# Side-chain swaps in a minibinder for a Tox-REase-7 protein

The target is a Tox-REase-7 domain-containing protein from Saprospirales.

Target sequence: MENGILTDAKDEVLVRKLIEQVVLPRGYQNVKANTEGYDTPSKLSRPNEEGAFIPDATGVLNGKKSYFELAQKTDDLQEVITKWKLLSNLASFKNGKLFLVVPHGNLAFTNRILNNYPIQAEVVKM

Starting binder: MASKRTRQRLWRFLRGVIREAKDFAQNSSDDDEEAQAVLQALVFFIVALRSFLNEQDRRARAQ

Modelled complex:
């Protein structure tokens, strides 16, 4: 999940599925993604930092930038919560959305975070 | 724990900061590296202050 810090090496298959099944069909342009073949999305450098947060994908639709994150189970809950809070705010500032794209078996994990933390996001099942 | 009046003032301040950060973001190019660094700092501040205020409000309700 957490690219560059806490996420295992990216699951390229799932990131490509996210792009092909969610991002592109919704009409997003200027697509960037943290996988081979795409420009890497702008990272968020942490204060007093070790590492950075890199969105799994971003896209622009009608001048509005949205962020897309694979929502996968992880033991690094606080890093995921921090990342999603930050991306949700960035999306809002750019009039877009944070999309949490949920592979099979990860919905309960995703809902647990959203029920316990004030994160504005749209959940998309994959 | 901050008083109710202080928490209300800080919520109003936070909403103002969010509005200004949004305006800044919308008037800045993604290619403007310095503007993006400023926006990142604002987002981290906003998340921190909102978390603080949410916790203060939660503690006030528990008492």
């Amino acid at each position: 999940m957490e690219n560059g810090i806490l996420t295992d090496a990216k699951d390229e298959v799932l990131v490509r599925k996210l792009i092909e099944q969610v991002v592109l069909p919704r009409g997003y342009q200027n697509v960037k993604a943290n996988t081979e073949g795409y420009d890497t999305p702008s990272k968020l450098s942490r204060p007093n930092e070790e590492g950075a947060f890199i969105p799994d994908a971003t896209g622009v639709l009608n001048g509005k930038k949205s962020y897309f994150e694979l929502a996968q189970k992880t033991d690094d809950l606080q890093e995921v919560i921090t990342k999603w809070k930050l991306l949700s705010n960035l999306a809002s500032f750019k009039n877009g959305k944070l999309f949490l794209v949920v592979p099979h078996g990860n919905l309960a994990f995703t809902n647990r975070i959203l029920n316990n933390y004030p994160i504005q996001a749209e959940v998309v099942k994959m | 724990m901050a008083s109710k009046r202080t928490r209300q003032r800080l919520w109003r301040f936070l909403r103002g900061v969010i509005r200004e950060a949004k305006d800044f973001a919308q008037n800045s190019s993604d290619d403007d590296e310095e503007a993006q660094a400023v926006l990142q700092a604002l987002v981290f501040f906003i998340v921190a202050l909102r978390s603080f205020l949410n916790e203060q409000d939660r503690r006030a309700r528990a008492q």

All structures and binding outcomes here are computational predictions, and none has been measured.

## The helices facing target F93 and K85

Problem: What happens when V43F puts an aromatic ring on the binder's second helix?

Solution: Predicted affinity is about the same, so the starting design remains the parent sequence, on which the next swap is made. Valine rests against target L86, L90 and F93, while phenylalanine gives up L86 and reaches L44 and N89. Polar contacts form elsewhere as other contacts disappear, so gains and losses may cancel.

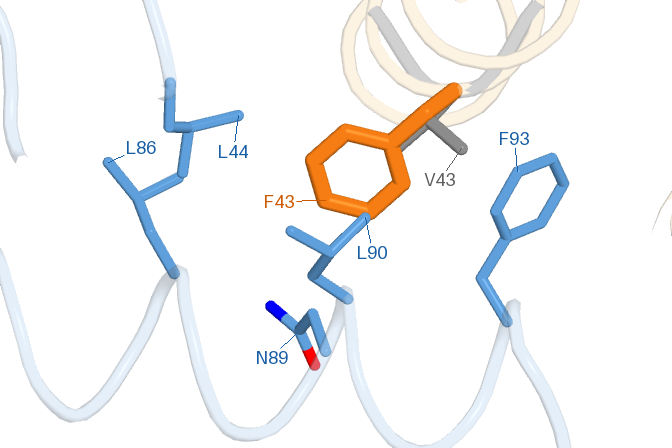
V43F among target L44, L86, N89, L90 and F93, with the old binder overlaid on the new pose, the old side chain gray, the new one orange and target residues blue. Only one of the repeated predictions is pictured each time, with dashes for its possible hydrogen bonds; the description keeps to bonds found in a majority of the models.

Problem: Does K22H, on the binder's first helix, make a difference?

Solution: It scores level with the parent sequence and is set aside. Histidine keeps lysine's contact with target F93 and adds a hydrogen bond to N95, with no evident benefit.

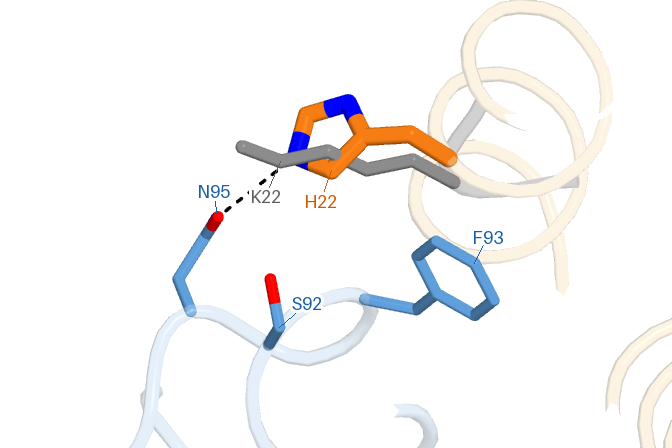
K22H beside target S92, F93 and N95.

Problem: How does the binder fare with S51W, a much larger side chain on the second helix?

Solution: It is predicted to bind worse. Serine only grazes target K85, and tryptophan finds no lasting partner. Binder V47 also loses its contact with K85, suggesting that the bulky ring disturbs nearby packing.

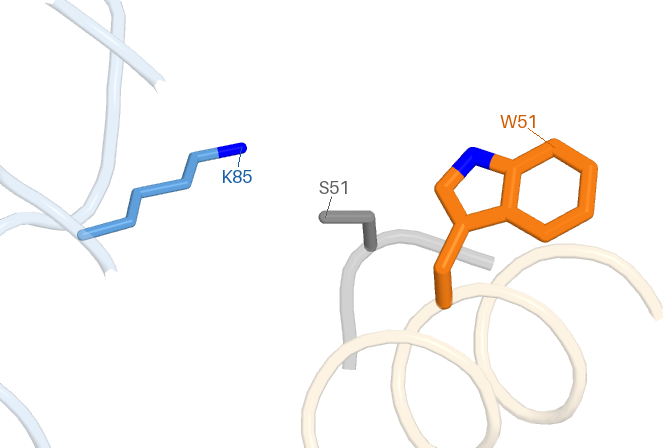
S51W near target K85.

Problem: This step pairs V43L with R50Q on the second helix. What do you expect?

Solution: Predicted affinity rises sharply, and both swaps enter the parent sequence. Leucine keeps valine's contacts with target L86, L90 and F93 and adds L44 and N89. Glutamine loses arginine's hydrogen bond to target N89 and merely brushes it. Elsewhere, binder Q40 gains a hydrogen bond to the target S45 backbone, and binder F44 reaches target F53. Leucine plausibly fills this largely hydrophobic patch better, but the credit cannot be divided between the swaps.

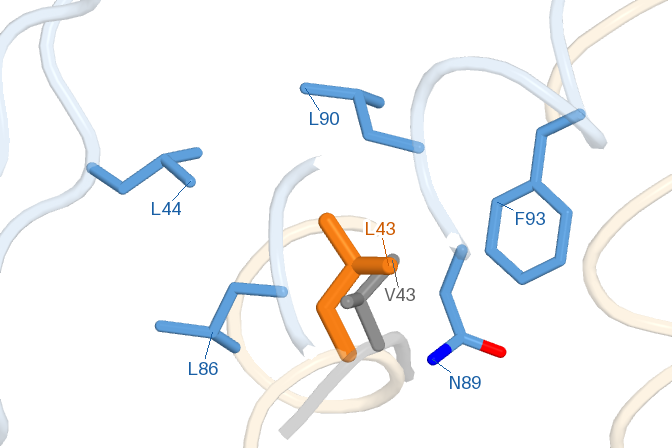
V43L among target L44, L86, N89, L90 and F93.

Problem: K22I and N54V put a hydrophobic side chain on each helix. Which way does the prediction move?

Solution: It hardly moves, and neither swap is kept. Isoleucine still touches target F93 but cannot make the hydrogen bond to N95 that lysine has in this parent sequence. Valine settles against target P118, which asparagine only skimmed. Added packing may offset the lost bond.

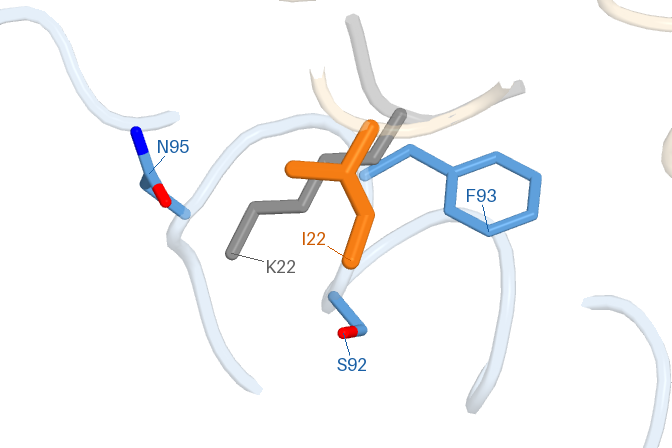
K22I beside target S92, F93 and N95.

## The second helix and the loop before it

Problem: What follows from combining Q40T and L43F?

Solution: The pair scores far below the parent sequence, and no reliable bound arrangement emerges. Binder Q40 had hydrogen-bonded to the backbone of target K43 and S45, while binder L43 occupied the hydrophobic patch. Threonine may be too short to reach, or the rigid ring may fit less well than leucine. This step cannot separate the two.

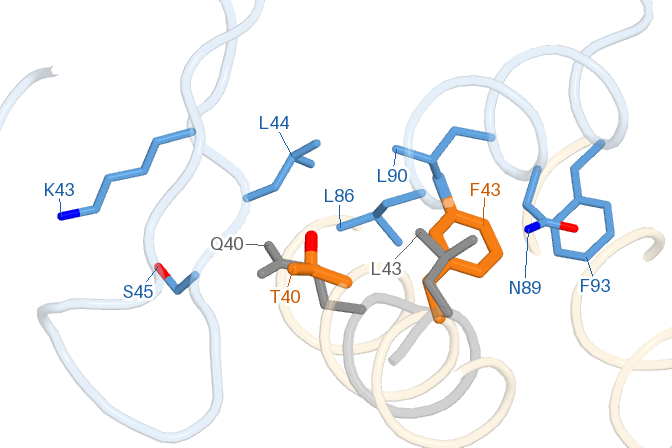
L43F and Q40T with target K43, L44, S45, L86, N89, L90 and F93.

Problem: Binder S28 lies in the loop and has no stable target partner. What does S28H do?

Solution: The variant is predicted to bind better and becomes the parent sequence. Histidine has no stable partner either, but binder A25 now touches target F93, binder D30 forms a salt bridge with target K65, and binder Q36 hydrogen-bonds to target K94. The effect may be indirect, through the shape of the loop.

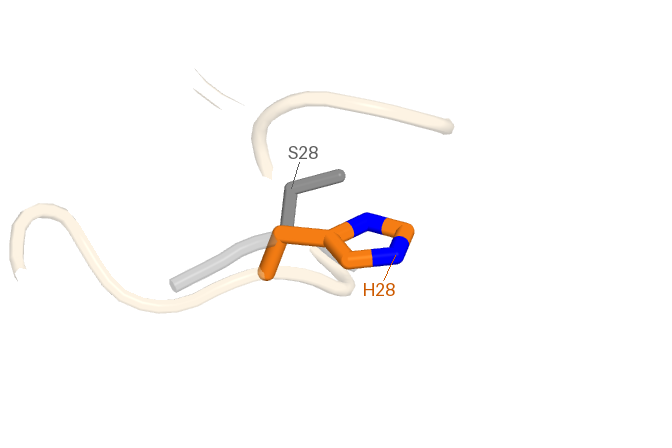
S28H, with no target residue close enough to draw.

Problem: F44A trims a ring on the second helix to a methyl group. What is the result?

Solution: Predicted affinity falls. The phenylalanine lay against target L44, S45, R46, P47, F53 and L86, and alanine holds none of them. Binder L43 also loses touch with target L44. The ring appears to bridge a target loop and helix, a gap too wide for a methyl group.

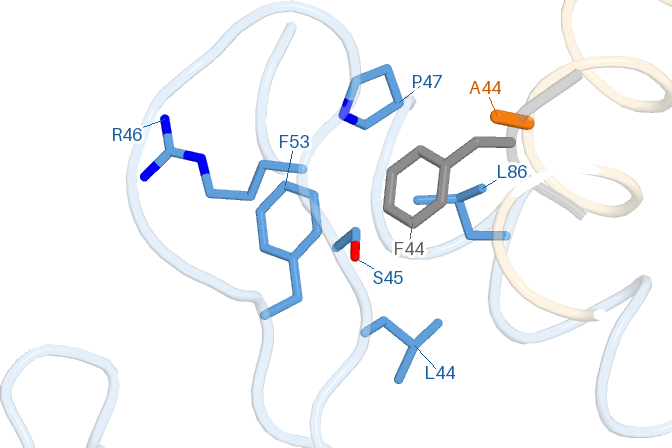
F44A with target L44, S45, R46, P47, F53 and L86.

Problem: Does lengthening an acidic loop residue, D31E, matter?

Solution: The calculation has no clear preference, so aspartate stays. Neither side chain engages the target consistently, and the charge is unchanged.

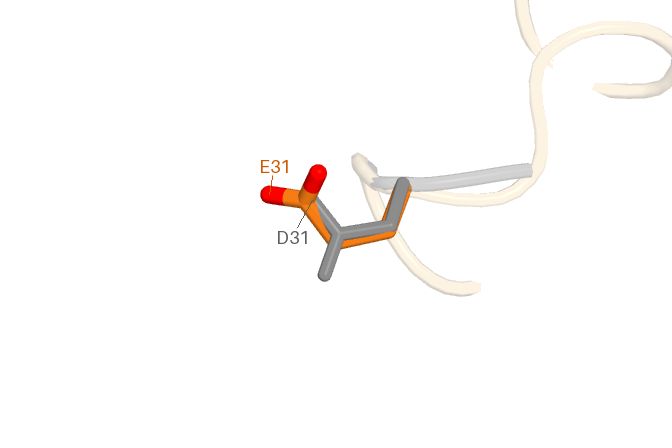
D31E, with no target residue near enough to show.

Problem: How do L43H and V47L, one helical turn apart, fare together?

Solution: They are strongly disfavored by the calculation, which cannot place the binder with confidence. Binder L43 had filled the hydrophobic patch, and V47 had rested against target K85 and L86. Burying a polar histidine could be costly, as could reshaping position 47, but this step isolates neither.

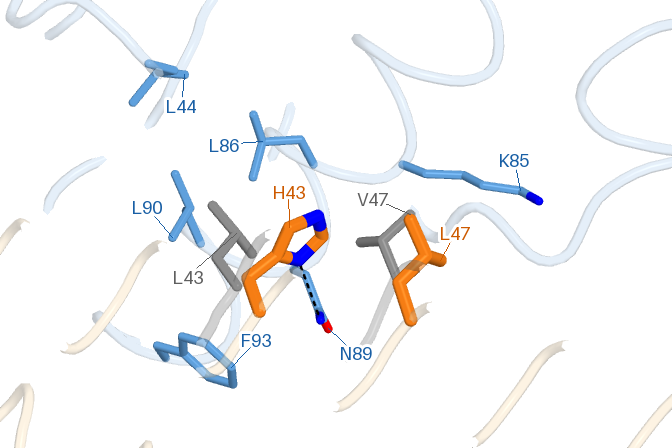
L43H and V47L with target L44, K85, L86, N89, L90 and F93.

Problem: L39N puts a polar amide of similar size in place of a second-helix leucine. What changes?

Solution: Predicted affinity is lower. Leucine lies against target F93, whereas asparagine makes only glancing contact with F93 and K94. An amide is probably a poorer partner for that aromatic surface.

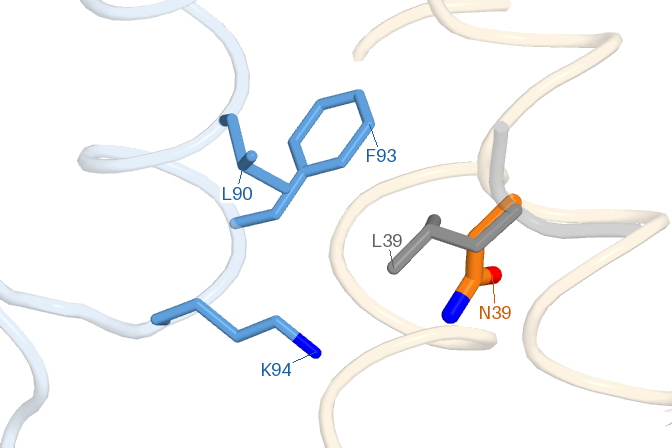
L39N near target L90, F93 and K94.

Problem: What does V47L do on its own?

Solution: It is predicted to bind far worse. Leucine touches target K85 and L86 just as valine does, though binder S51 loses its hydrogen bond to K85. The longer side chain may crowd the site, but the contacts do not fully explain so large a drop.

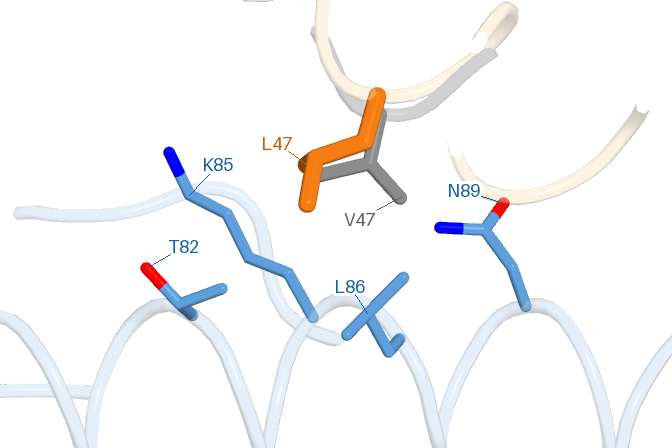
V47L beside target T82, K85, L86 and N89.

Problem: And if V47L comes with the loop swap D30Y?

Solution: Predicted affinity falls steeply relative to the parent sequence, leaving no trustworthy model of the complex. Binder D30 had formed salt bridges with target K65 and K94, which neutral tyrosine cannot do. Since V47L alone causes a large drop, the effect of D30Y remains unknown.

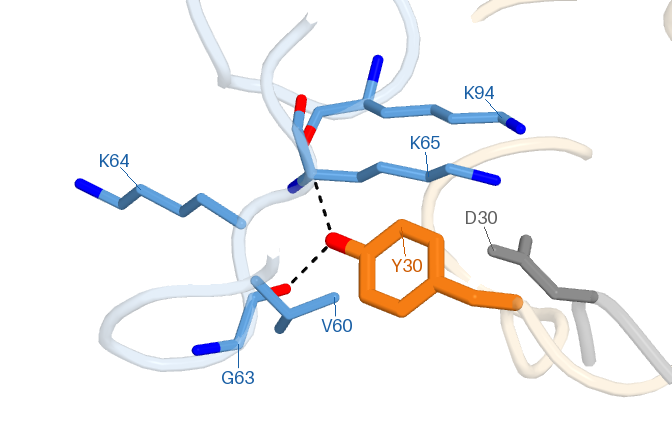
D30Y with target V60, G63, K64, K65 and K94.

Problem: F44S offers the target a small hydroxyl side chain. How is it received?

Solution: This step scores below the parent sequence. Of the ring's broad contact, only a faint touch on target P47 remains, and binder L43 again loses target L44. A new hydrogen bond from binder Q50 to target N89 does not compensate. As with alanine, lost packing is the likely cause.

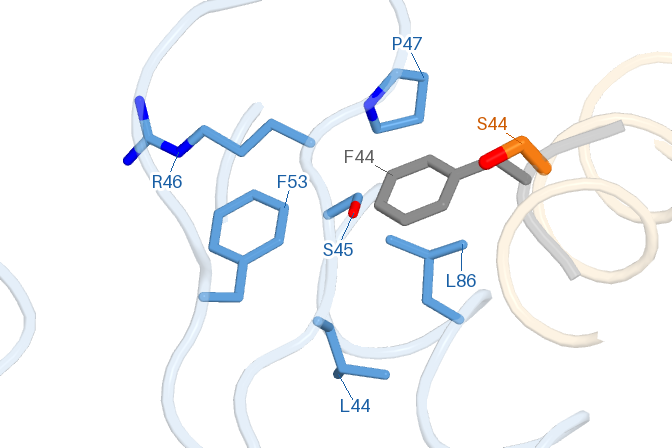
F44S with target L44, S45, R46, P47, F53 and L86.

Problem: I46V removes one carbon from a second-helix side chain. What is the effect?

Solution: The swap is favored by the calculation and joins the parent sequence. Valine keeps isoleucine's contact with target F93, while target N89 gains packing from binder V47 and a hydrogen bond from binder Q50. The smaller residue may let the helix settle closer.

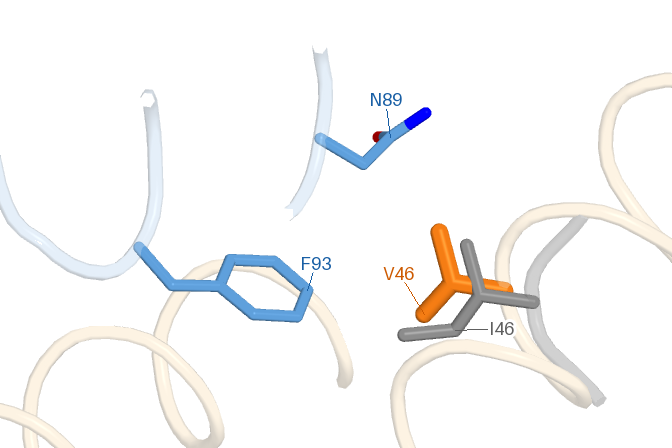
I46V beside target N89 and F93.

Problem: What comes of D23S on the first helix together with Q40N on the second?

Solution: Predicted affinity is essentially unchanged, and the parent sequence stands. Binder position 23 has no persistent target contact either way. Asparagine at 40 loses glutamine's packing against target L44 but keeps the hydrogen bond to the S45 backbone, which may be enough.

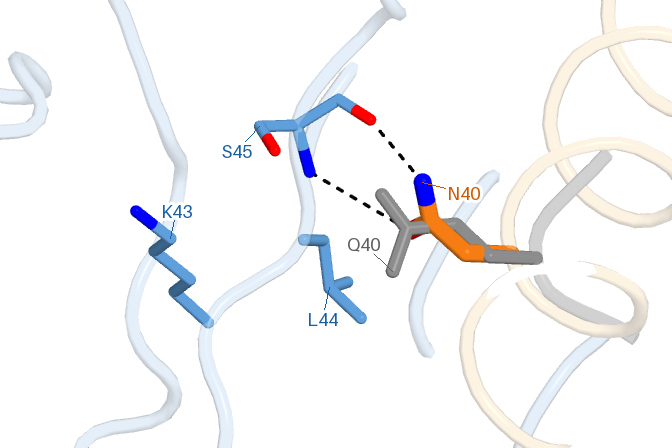
Q40N beside target K43, L44 and S45.

## The whole interface

The best design in the series carries S28H, V43L, I46V and R50Q, and it is predicted to bind far better than the start, with a confidently modelled interface.

Final binder: MASKRTRQRLWRFLRGVIREAKDFAQNHSDDDEEAQAVLQALLFFVVALQSFLNEQDRRARAQ

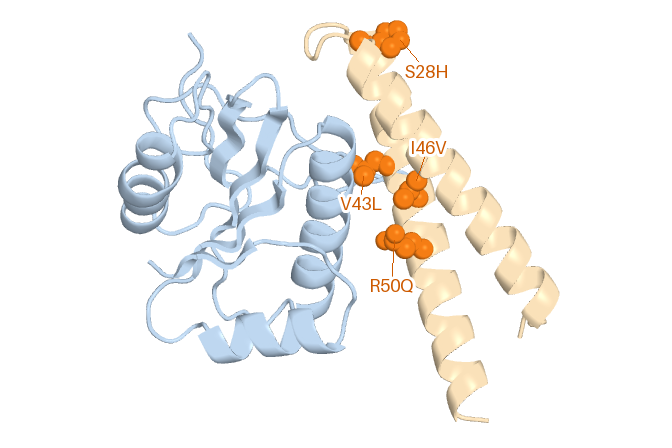
The final complex, with the target pale blue, the binder pale orange and the side chains that differ from the start as orange spheres.

The predictions favor a closely fitted hydrophobic face on the binder's second helix. Leucine at 43, which arrived together with Q50, covers the patch around target L86, L90 and F93. A large aromatic side chain at 44 spans from target L86 to the loop around P47. Compact valines are preferred at 46 and 47, and nonpolar L39 joins the first helix's A21, K22 and A25 around target F93.

Polar contacts surround this core in the model. Acidic binder D30 pairs with target K65 and K94, and an amide at binder position 40 meets the target S45 backbone. Binder Q26, Q36, Q50 and S51 hydrogen-bond to target N95, K94, N89 and K85, respectively. Histidine is favored at binder position 28 despite having no direct partner, while positions 22, 23 and 31 appear tolerant of the swaps tried.

The calculation disfavors small residues at binder position 44, asparagine at 39, tryptophan at 51 and especially leucine at 47. Replacing binder L43 with histidine or phenylalanine also looks risky, although each replacement was tested only alongside another swap.